# Redesigning a minibinder against CheW, one replacement at a time

Target, chemotaxis protein CheW from a Rhodanobacteraceae bacterium: MSAVEALPREIRGVMLPVTGGRVLVPNTTMAEVITYARPAPVEGAPAWLLGRLGWRGWGLPVLAFSVLSGVTAAESTENARVAILKALGGHARLPYLGVLTQGFPRLTLIAEDTLLADDAAEGDTPVGVRERVRVHADPAWIPDLAAVERMVLDALPAVA

Starting design, a 64-residue minibinder: NARFAILFFRVRAILDADDPDDETYDEAIEELEEFIENLDDEDGDKKAFEDAQRLLERVKRRRR

Backbone model:
Amino acid sequence: MSAVEALPREIRGVMLPVTGGRVLVPNTTMAEVITYARPAPVEGAPAWLLGRLGWRGWGLPVLAFSVLSGVTAAESTENARVAILKALGGHARLPYLGVLTQGFPRLTLIAEDTLLADDAAEGDTPVGVRERVRVHADPAWIPDLAAVERMVLDALPAVA
Amino acid sequence: NARFAILFFRVRAILDADDPDDETYDEAIEELEEFIENLDDEDGDKKAFEDAQRLLERVKRRRR
Repeated sequence: MSAVEALPREIRGVMLPVTGGRVLVPNTTMAEVITYARPAPVEGAPAWLLGRLGWRGWGLPVLAFSVLSGVTAAESTENARVAILKALGGHARLPYLGVLTQGFPRLTLIAEDTLLADDAAEGDTPVGVRERVRVHADPAWIPDLAAVERMVLDALPAVA
Repeated sequence: NARFAILFFRVRAILDADDPDDETYDEAIEELEEFIENLDDEDGDKKAFEDAQRLLERVKRRRR
């Protein structure tokens, strides 16, 4: 039996373009990409929680990752998409979340020799980012999705 | 460390896939357990240790 054959050495990832960077997730984490439409605002929400958007019969929270992470004060919605991601946290209130993207996500191949730590990165890691990396020399952020999910849950109001 | 990043990415890909088989989960568990056992006690390894344990618990929970 070969354990190497059962767990793939190469993984398909997607680069989600955001203001100031790229968010890297596995392709299987992304459920769908849709055209941006203005979400319904959430009362009292922080600036990075753009609102709720109808998707497959429920209200999808849509966030601006670069605002959440403190990289920018706002992201453009012109020509934007929403990358719908599967939540890891297992919270019944948050099975999916949407990430505003600056254009269509791009596929990339991730392997041990192509995914490297970003040695050029300086300073503290931005909020919501687990690790800054390079994929084939392109800088990207691996998000701390567990932390992001918690921030979204905390920002969603109780039923009024 | 890039080695943890690729392991984390691989395990997350499995957790988010539709219907991975039990053998795939078992291999992810073995890789995570091996990674945890081989970690040094340096300060940088503490976060990797905690993150790997969190992933390991999620894989075990999703397995059944």

Every structure and binding effect described here is a computer prediction, not a laboratory measurement.

## p.Phe4Arg

Phe4 sits in helix 1 of the binder, where its ring only grazes the target's Arg130. What happens when this greasy aromatic becomes a long, positively charged side chain?

Result: the replacement is predicted to improve binding, and the new design becomes the running best. Arg4 itself settles on no particular target residue. The new contacts appear elsewhere: the binder's Ala5 touches Glu131, Arg12 forms a salt bridge with Glu149, and Arg58 hydrogen-bonds to the backbone of Gly89. A likely reason is that Phe4 had little greasy surface to cover, so a charged residue suits this exposed spot better.

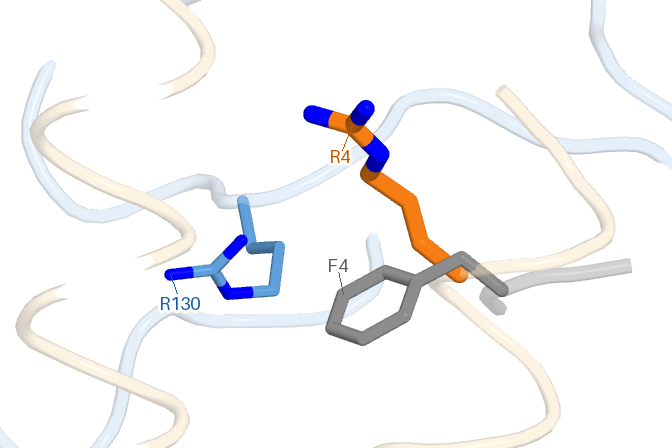
Close-up of p.Phe4Arg, with the old side chain in gray, the new one in orange and the target's Arg130 in blue. The close-ups each come from a single predicted structure, whose polar contacts are dashed; only those that persist from model to model count as bonds in the text.

## p.Asn1Tyr

Asn1 is in the loop that begins the binder. Its backbone, not its side chain, hydrogen-bonds to the target's Glu131. Does a large aromatic side chain help here?

Result: predicted affinity falls, and the running best stays as it was. The backbone hydrogen bond is gone, and Tyr1 makes only slight contact with Glu131. The ring therefore brings no clear new partner, but the contacts alone do not settle why the design is worse.

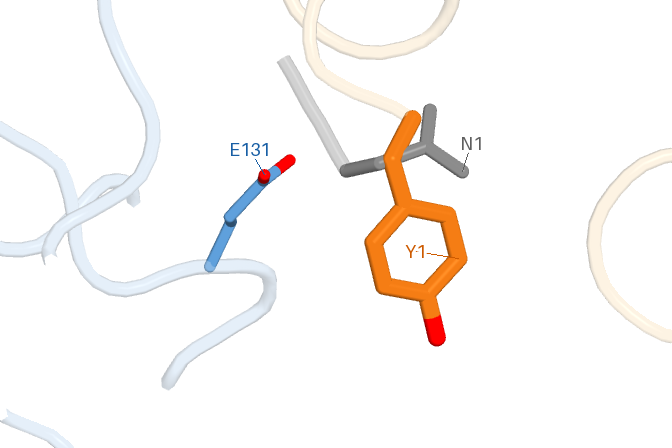
Close-up of p.Asn1Tyr beside the target's Glu131.

## p.Asn1Ser/p.Phe8Leu/p.Arg10Lys/p.Leu15Arg

This design changes four positions of the running best. Asn1 offers its backbone hydrogen bond to the target's Glu131. In helix 1, Phe8 lies against Arg130, Arg10 against Ile11, and Leu15 against Leu88. Can the interface take a smaller residue at position 1, a smaller greasy one at 8, a shorter base at 10 and a charge at 15, all at once?

Result: the combination is predicted to impair binding severely, and it is not carried forward. The model no longer places the binder reliably, so there are no new contacts to interpret. Putting a charge where Leu15 met Leu88 is one plausible source of trouble, but the four replacements were never separated and none can be singled out.

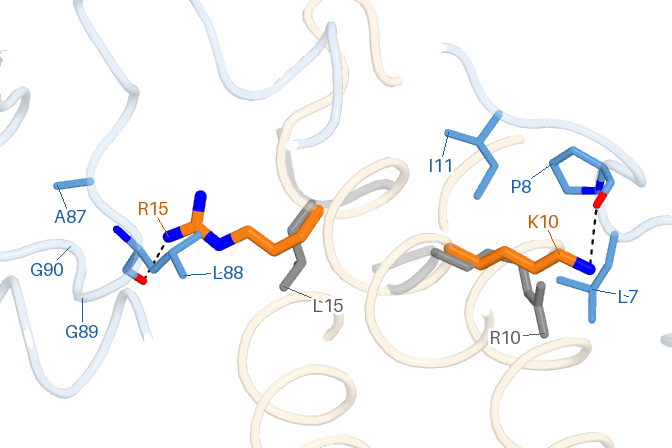
Close-up of p.Arg10Lys and p.Leu15Arg near the target's Leu7, Pro8, Ile11 and Leu88.

## p.Ala17Ile

Ala17 lies in the loop just after helix 1 and comes only lightly near the target's Thr28. Would a larger, greasier side chain make more of this position?

Result: the replacement is predicted to be deleterious, so the running best keeps Ala17. Ile17 touches Thr28 no more firmly than alanine did. Nearby, the binder's Asp18 gains a salt bridge with Lys86, while Arg12 loses its salt bridge with Glu149 and Leu15 loses its contact with Leu88. The likely problem is added greasy bulk that finds no greasy partner.

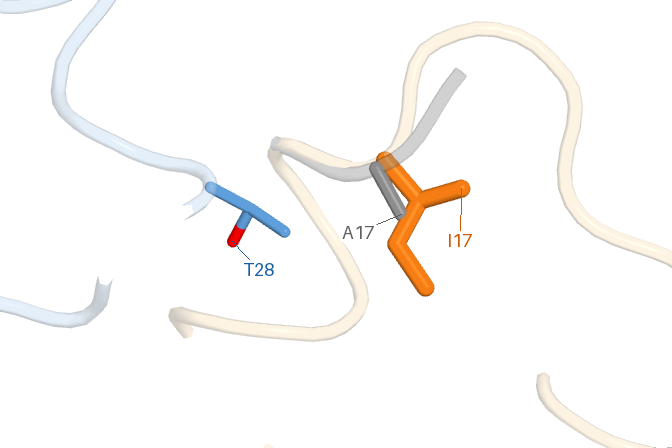
Close-up of p.Ala17Ile beside the target's Thr28.

## p.Leu15Phe/p.Ala17Ser/p.Lys47Arg

Three positions change together. Leu15 covers the target's Leu88, and Ala17 sits lightly by Thr28. Lys47, in helix 3, forms a salt bridge with Asp144 while lying close to the like-charged Arg130. Does a larger ring at 15, a small polar residue at 17 and a different base at 47 suit the site?

Result: predicted affinity drops sharply, and the running best is unchanged. The binder again has no dependable position on the target. Each replacement looks modest on paper, and without a contact map or a separate test of each, the cause stays open.

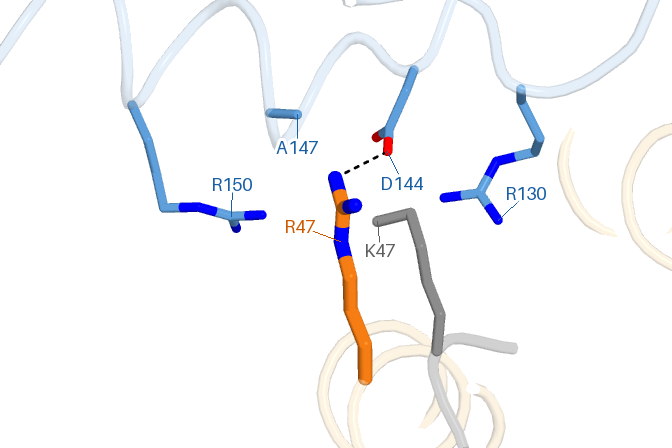
Close-up of p.Lys47Arg near the target's Arg130, Asp144, Ala147 and Arg150.

## p.Asn1Met

Position 1 is tested again, with the running best still carrying Asn1 and its backbone hydrogen bond to the target's Glu131. How does a flexible, greasy side chain compare?

Result: the replacement is predicted to be neutral, and Asn1 is kept. Met1 makes no lasting contact, and the backbone hydrogen bond disappears. The binder's Ile6 gains contact with Ile11, while Ala5 loses Glu131 and Arg12 loses its salt bridge with Glu149. Since the backbone bond is lost here at no predicted cost, its loss is unlikely to be the whole explanation for the poorer result with tyrosine.

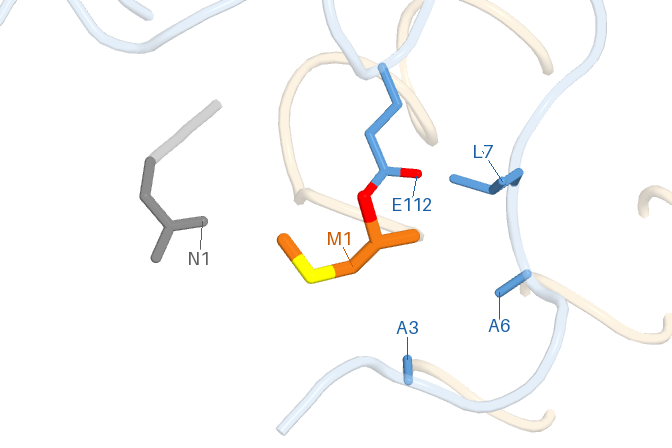
Close-up of p.Asn1Met, with the old binder laid onto the new pose, near the target's Ala3, Ala6, Leu7 and Glu112.

## p.Glu27Pro

Glu27 is in helix 2, where it rests against the target's Leu7. What does proline, which is uncharged and rigid, do in its place?

Result: binding is predicted to be essentially unchanged, and the running best keeps Glu27. Pro27 covers Ala3, Ala6 and Leu7, a wider greasy patch than before. The binder's Arg10 also gains a hydrogen bond to the backbone of Pro8, Asp18 a salt bridge with Lys86, and Thr24 a contact with Leu7. Arg12 loses its salt bridge with Glu149. These extra contacts bring no predicted gain, and the contacts do not say why.

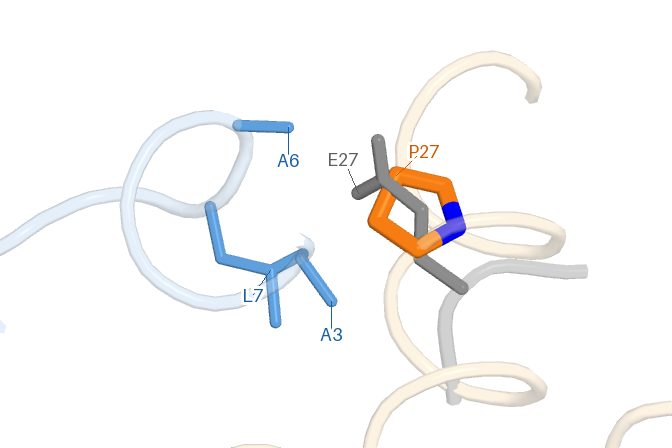
Close-up of p.Glu27Pro near the target's Ala3, Ala6 and Leu7.

## p.Arg54Gln

Arg54 is in helix 3, at the edge of the interface, and just reaches the target's Ala146. Does its positive charge matter?

Result: the replacement is predicted to be neutral, so Arg54 stays. Gln54 brushes Ala146 much as arginine did. With an uncharged alanine as the only neighbor, it makes sense that removing the charge changes little.

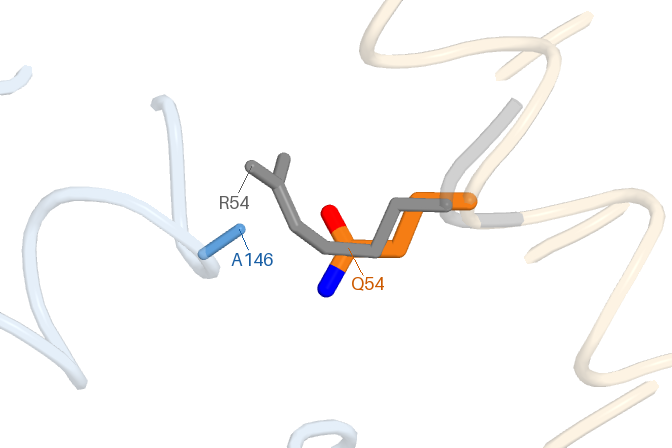
Close-up of p.Arg54Gln beside the target's Ala146.

## p.Phe9Tyr

Phe9, in helix 1, is buried among the target's Ile11, Leu24, Val25, Pro26, Ile110 and Ile142. Tyrosine keeps the ring and adds one hydroxyl group. Does that small polar addition pay off?

Result: predicted binding is diminished, and Phe9 stays in the running best. Tyr9 hydrogen-bonds to the backbone of Leu24 and keeps Leu24, Val25, Pro26 and Ile142, but it loses Ile11 and Ile110. Elsewhere, the binder's Ala2 gains Leu115 and Arg3 gains a salt bridge with Glu112, while Ala5, Arg12 and Ala13 each lose a contact. A likely reason is that a polar group fits poorly in such a greasy pocket, even with a hydrogen bond to offset the cost.

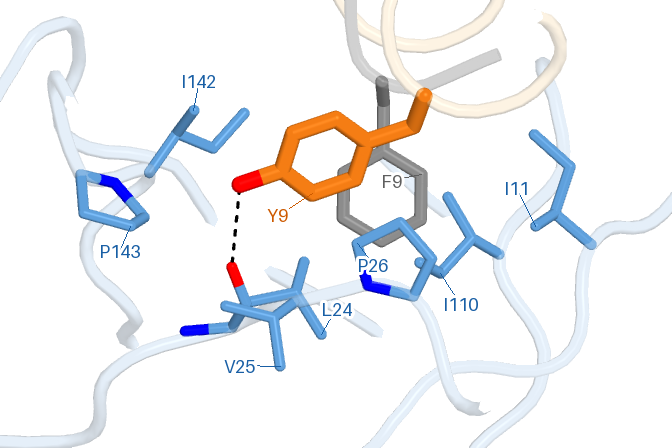
Close-up of p.Phe9Tyr in the pocket formed by the target's Ile11, Leu24, Val25, Pro26, Ile110 and Ile142.

## p.Ile6Trp

Ile6, in helix 1, lies against the target's Ala111, Glu112 and Leu115. Is there room, and use, for a much larger aromatic side chain?

Result: the replacement is predicted to boost binding, and Trp6 is carried forward in the new running best. It keeps all three earlier neighbors and adds Arg9, Ile11 and Ile110. The binder's Ala13 also gains Ile11, while Arg12 gives up its salt bridge with Glu149. The broad, mostly greasy tryptophan probably helps by covering more of this surface.

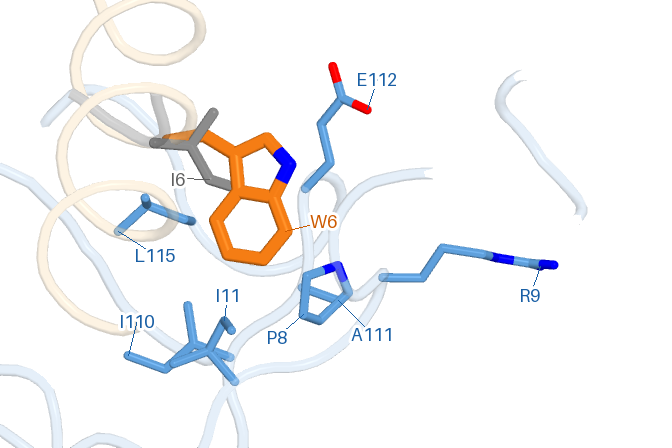
Close-up of p.Ile6Trp near the target's Arg9, Ile11, Ile110, Ala111, Glu112 and Leu115.

## p.Asp16Gly

Asp16 is near the end of helix 1. It touches the target's Thr28, Thr29 and Lys86, hydrogen-bonds to Thr29 through its side chain, and hydrogen-bonds to Lys86 through its backbone. How much of this depends on the side chain?

Result: predicted affinity falls, and the running best keeps Asp16. Gly16 retains only the backbone hydrogen bond to Lys86. The binder's Arg12 also loses Pro26 and its hydrogen bond to the backbone of Lys86, Ala2 loses Ala117, and Arg3 gains a salt bridge with Glu112. The simplest inference is that the lost aspartate side chain was useful beside two threonines and a lysine.

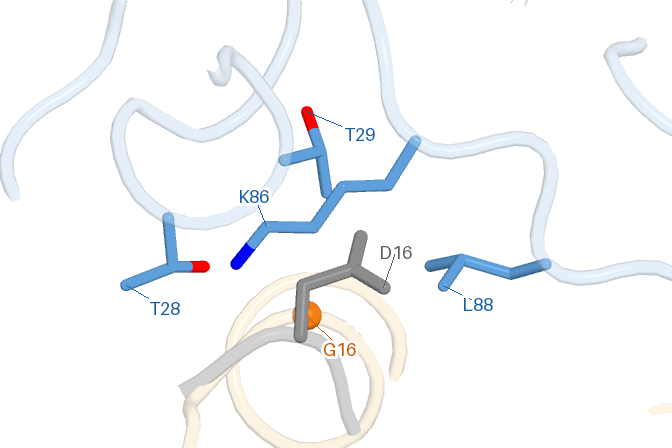
Close-up of p.Asp16Gly near the target's Thr28, Thr29, Lys86 and Leu88.

## p.Arg10Glu

Arg10, in helix 1, reaches along the target's Leu7 and Ile11. What follows when its charge is reversed and its side chain shortened?

Result: the replacement is predicted to impair binding, so Arg10 remains. Glu10 still meets Ile11 but no longer touches Leu7. The binder's Phe9 gains Ile142, and Arg54 loses Ala146. The shorter side chain probably covers less of the greasy surface that the long arginine spans.

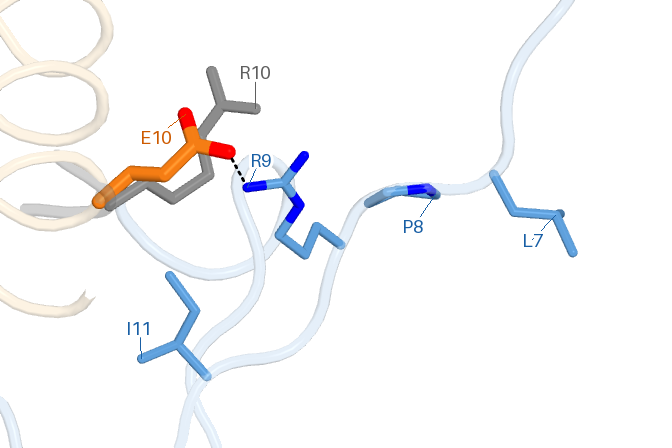
Close-up of p.Arg10Glu near the target's Leu7, Pro8, Arg9 and Ile11.

## p.Ala17Ile/p.Glu23Tyr/p.Arg54Pro

Three positions change at once. Ala17 sits lightly by the target's Thr28. Glu23, in helix 2, has no lasting partner. Arg54, in helix 3, touches Ala146 and lies near the like-charged Arg150. Can isoleucine, tyrosine and proline at these positions add up to a better design?

Result: the combination is predicted to be deleterious, and the running best does not change. Ile17 still makes only faint contact with Thr28, Tyr23 skims Val4 and Ala6, and Pro54 comes slightly near Leu88. The binder's Asp18 gains a salt bridge with Lys86, but Ile14 loses Leu7. p.Ala17Ile was also unfavorable alone in an earlier background, so it may contribute here. The shares of the other two are unknown.

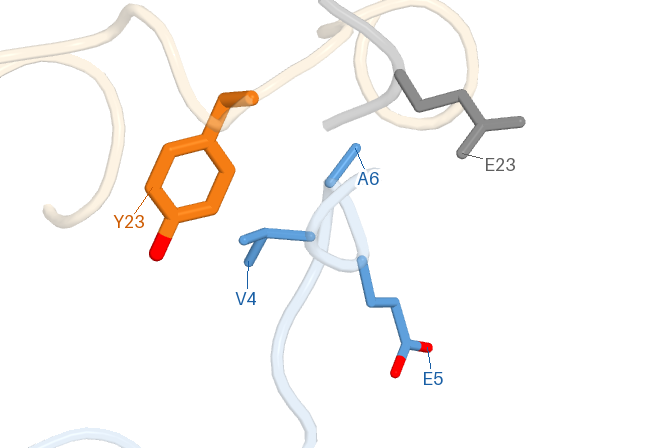
Close-up of p.Glu23Tyr, with the old binder laid onto the new pose, near the target's Val4, Glu5 and Ala6.

## p.Phe9Glu/p.Ile14Met/p.Asp51Val

This design changes two helix 1 residues and one in helix 3. Phe9 fills the pocket of Ile11, Leu24, Val25, Pro26 and Ile110 on the target. Ile14 lies on Leu7. Asp51 forms a salt bridge with Arg130, though it is also close to the like-charged Asp144. What if the pocket receives a charge while position 51 loses one?

Result: binding is predicted to be strongly impaired, and the running best stands. The binder has no trustworthy placement. A charged glutamate in a greasy pocket and the loss of a partner for Arg130 are both plausible causes, but the design does not separate them.

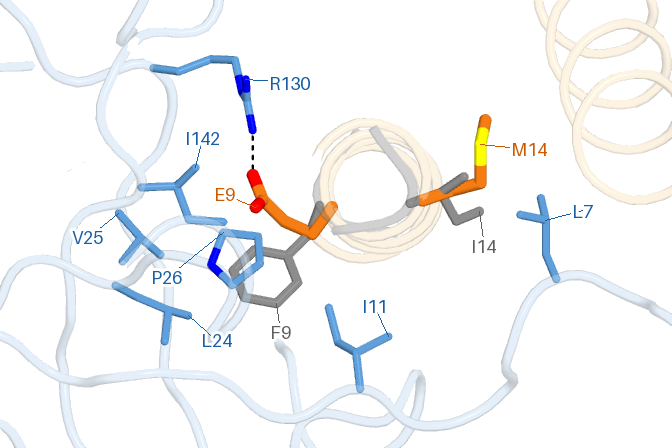
Close-up of p.Phe9Glu and p.Ile14Met near the target's Leu7, Ile11, Leu24, Val25, Pro26, Arg130 and Ile142.

## p.Ala5Ile/p.Arg12Asp/p.Asp16Gly

All three positions are in helix 1. Ala5 touches the target's Glu131. Arg12 lies along Pro26 and Leu88 and hydrogen-bonds to the backbone of Lys86. Asp16 has its contacts with Thr28, Thr29 and Lys86. What is the net effect of a bigger greasy residue, a reversed charge and a lost side chain?

Result: the combination is predicted to be beneficial, and all three replacements enter the new running best. Ile5 now covers Leu115, Ala117, Glu131 and Val133. Asp12 keeps Pro26 and forms a salt bridge with Arg130. Gly16 retains only its backbone hydrogen bond to Lys86. The binder's Arg4 also gains a salt bridge with Glu131, Phe9 gains Leu115 and Arg10 gains Pro8, whereas Ala2 and Trp6 lose some contacts. Since p.Asp16Gly alone was unfavorable in the previous background, the gain more likely comes from the other two, though neither was tested alone.

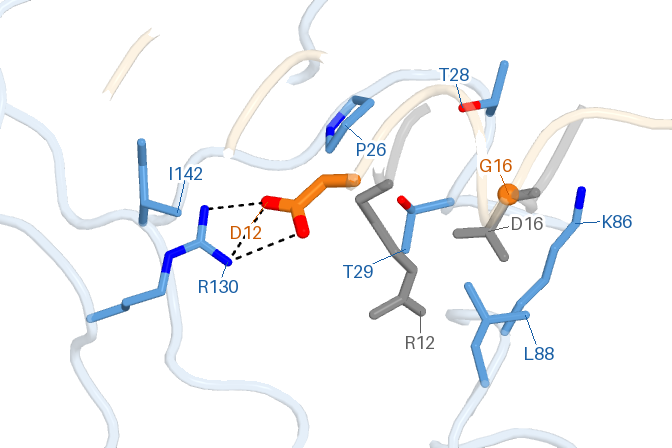
Close-up of p.Arg12Asp and p.Asp16Gly near the target's Pro26, Thr28, Thr29, Lys86, Leu88 and Arg130.

## p.Ala2Pro/p.Ile14Val/p.Arg54Thr/p.Arg62Lys

Four positions change. Ala2, at the start of helix 1, has no lasting partner. Ile14 rests on the target's Pro8, Arg54 touches Ala146, and Arg62, near the end of helix 3, just reaches Leu88. Do these mostly peripheral swaps matter?

Result: predicted affinity rises, and the four replacements are carried forward together. Their own contacts do not explain it: Pro2 and Lys62 hold no target residue, Val14 lightly meets Leu7 and Pro8, and Thr54 makes faint contact with Ala146. The visible gain is at the binder's Glu27, whose side chain now hydrogen-bonds to the backbones of Ala6 and Leu7, although it also sits near the like-charged Glu5. Which replacement matters is unknown.

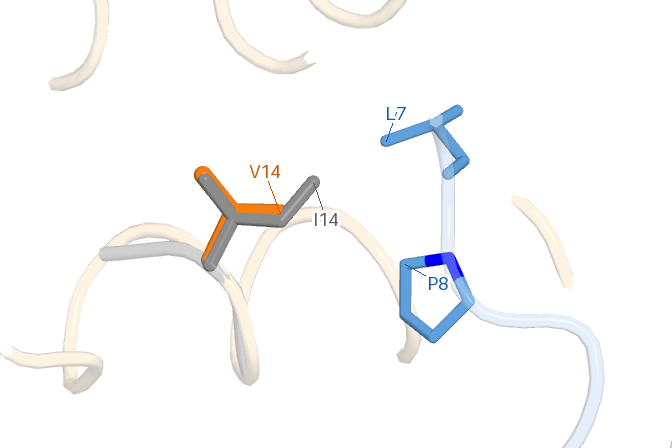
Close-up of p.Ile14Val near the target's Leu7 and Pro8.

## p.Ala17Asp

In the current running best, Ala17 rests against the target's Thr28. Does a small, negatively charged residue serve this loop as well?

Result: the replacement is predicted to be neutral, and Ala17 is kept. Asp17 meets Thr28 more loosely than alanine does. A polar side chain can probably stay exposed to water here at little cost, unlike the greasy isoleucine tried earlier.

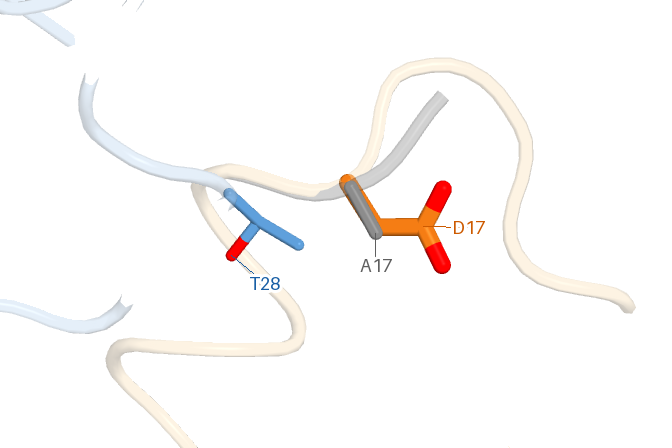
Close-up of p.Ala17Asp beside the target's Thr28.

## p.Asp40Glu

Asp40 lies in the loop between helices 2 and 3 and touches nothing on the target. Does lengthening its side chain, with the charge unchanged, have any effect?

Result: no meaningful change in binding is predicted, and the running best keeps Asp40. Glu40 has no target partner either. The binder's Glu27 is no longer close to Glu5, but this brings no predicted benefit. A neutral outcome fits a conservative swap away from the interface.

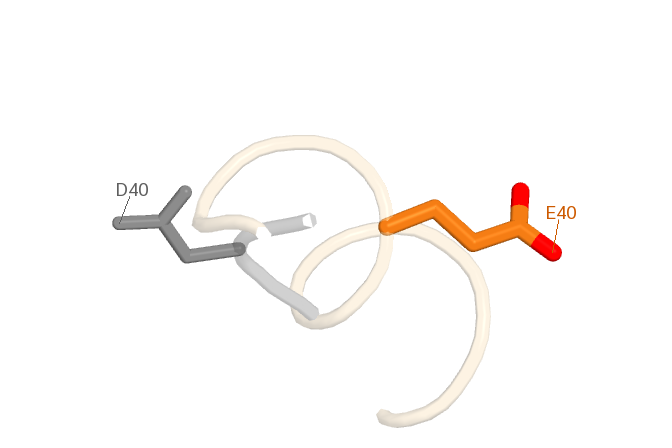
Close-up of p.Asp40Glu, with the old binder laid onto the new pose and no target residue near enough to show.

## The overall best design

The overall best is the design that gained p.Ala2Pro/p.Ile14Val/p.Arg54Thr/p.Arg62Lys. It also carries p.Phe4Arg, p.Ala5Ile, p.Ile6Trp, p.Arg12Asp and p.Asp16Gly. Its predicted affinity is far higher than that of the starting design.

Final design: NPRRIWLFFRVDAVLGADDPDDETYDEAIEELEEFIENLDDEDGDKKAFEDAQTLLERVKRKRR

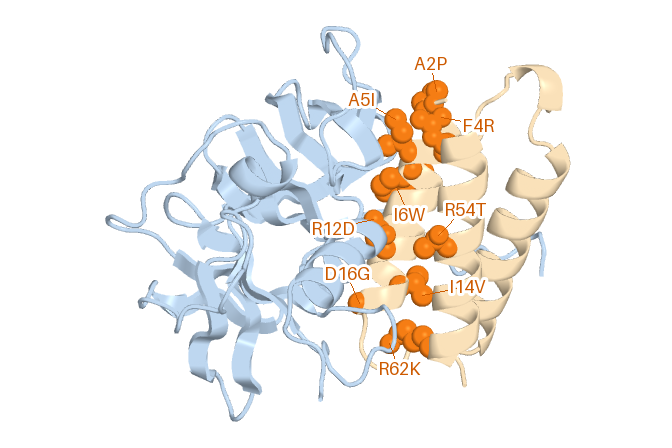
The whole final complex, with the target in pale blue, the binder in pale orange and the side chains that differ from the start as orange spheres.

## What this target wants from a binder

The predictions favor a helix 1 that presents large greasy side chains to the target's greasy groove, with charged residues around them. Position 9 is the clearest case. It sits among Ile11, Leu24, Val25, Pro26, Ile110 and Ile142 and favors phenylalanine; tyrosine is worse, and glutamate appears only in a design that fails badly. Position 6 favors tryptophan over isoleucine. Isoleucine at position 5 looks promising against Leu115, Ala117 and Val133, but it was tested only in company.

Charge should match the neighborhood. Arginine is favored over phenylalanine at position 4, where it ends up paired with the target's Glu131. At position 10, arginine is favored over glutamate. Aspartate at position 12 can pair with Arg130, though its own share of the gain is unproven. At position 16, aspartate beat glycine when tested alone, yet the best design carries glycine, so restoring aspartate there is an open question worth testing.

Some positions are forgiving. Position 17 accepts alanine or aspartate but not isoleucine, position 27 accepts glutamate or proline, and position 54 accepts arginine or glutamine. At position 1, methionine is neutral but tyrosine is not.

The predictions advise against polar groups in the Phe9 pocket and greasy bulk that finds no partner. They also suggest caution with bundles of changes at contact positions: several failed badly, and a bundle hides which replacement is to blame.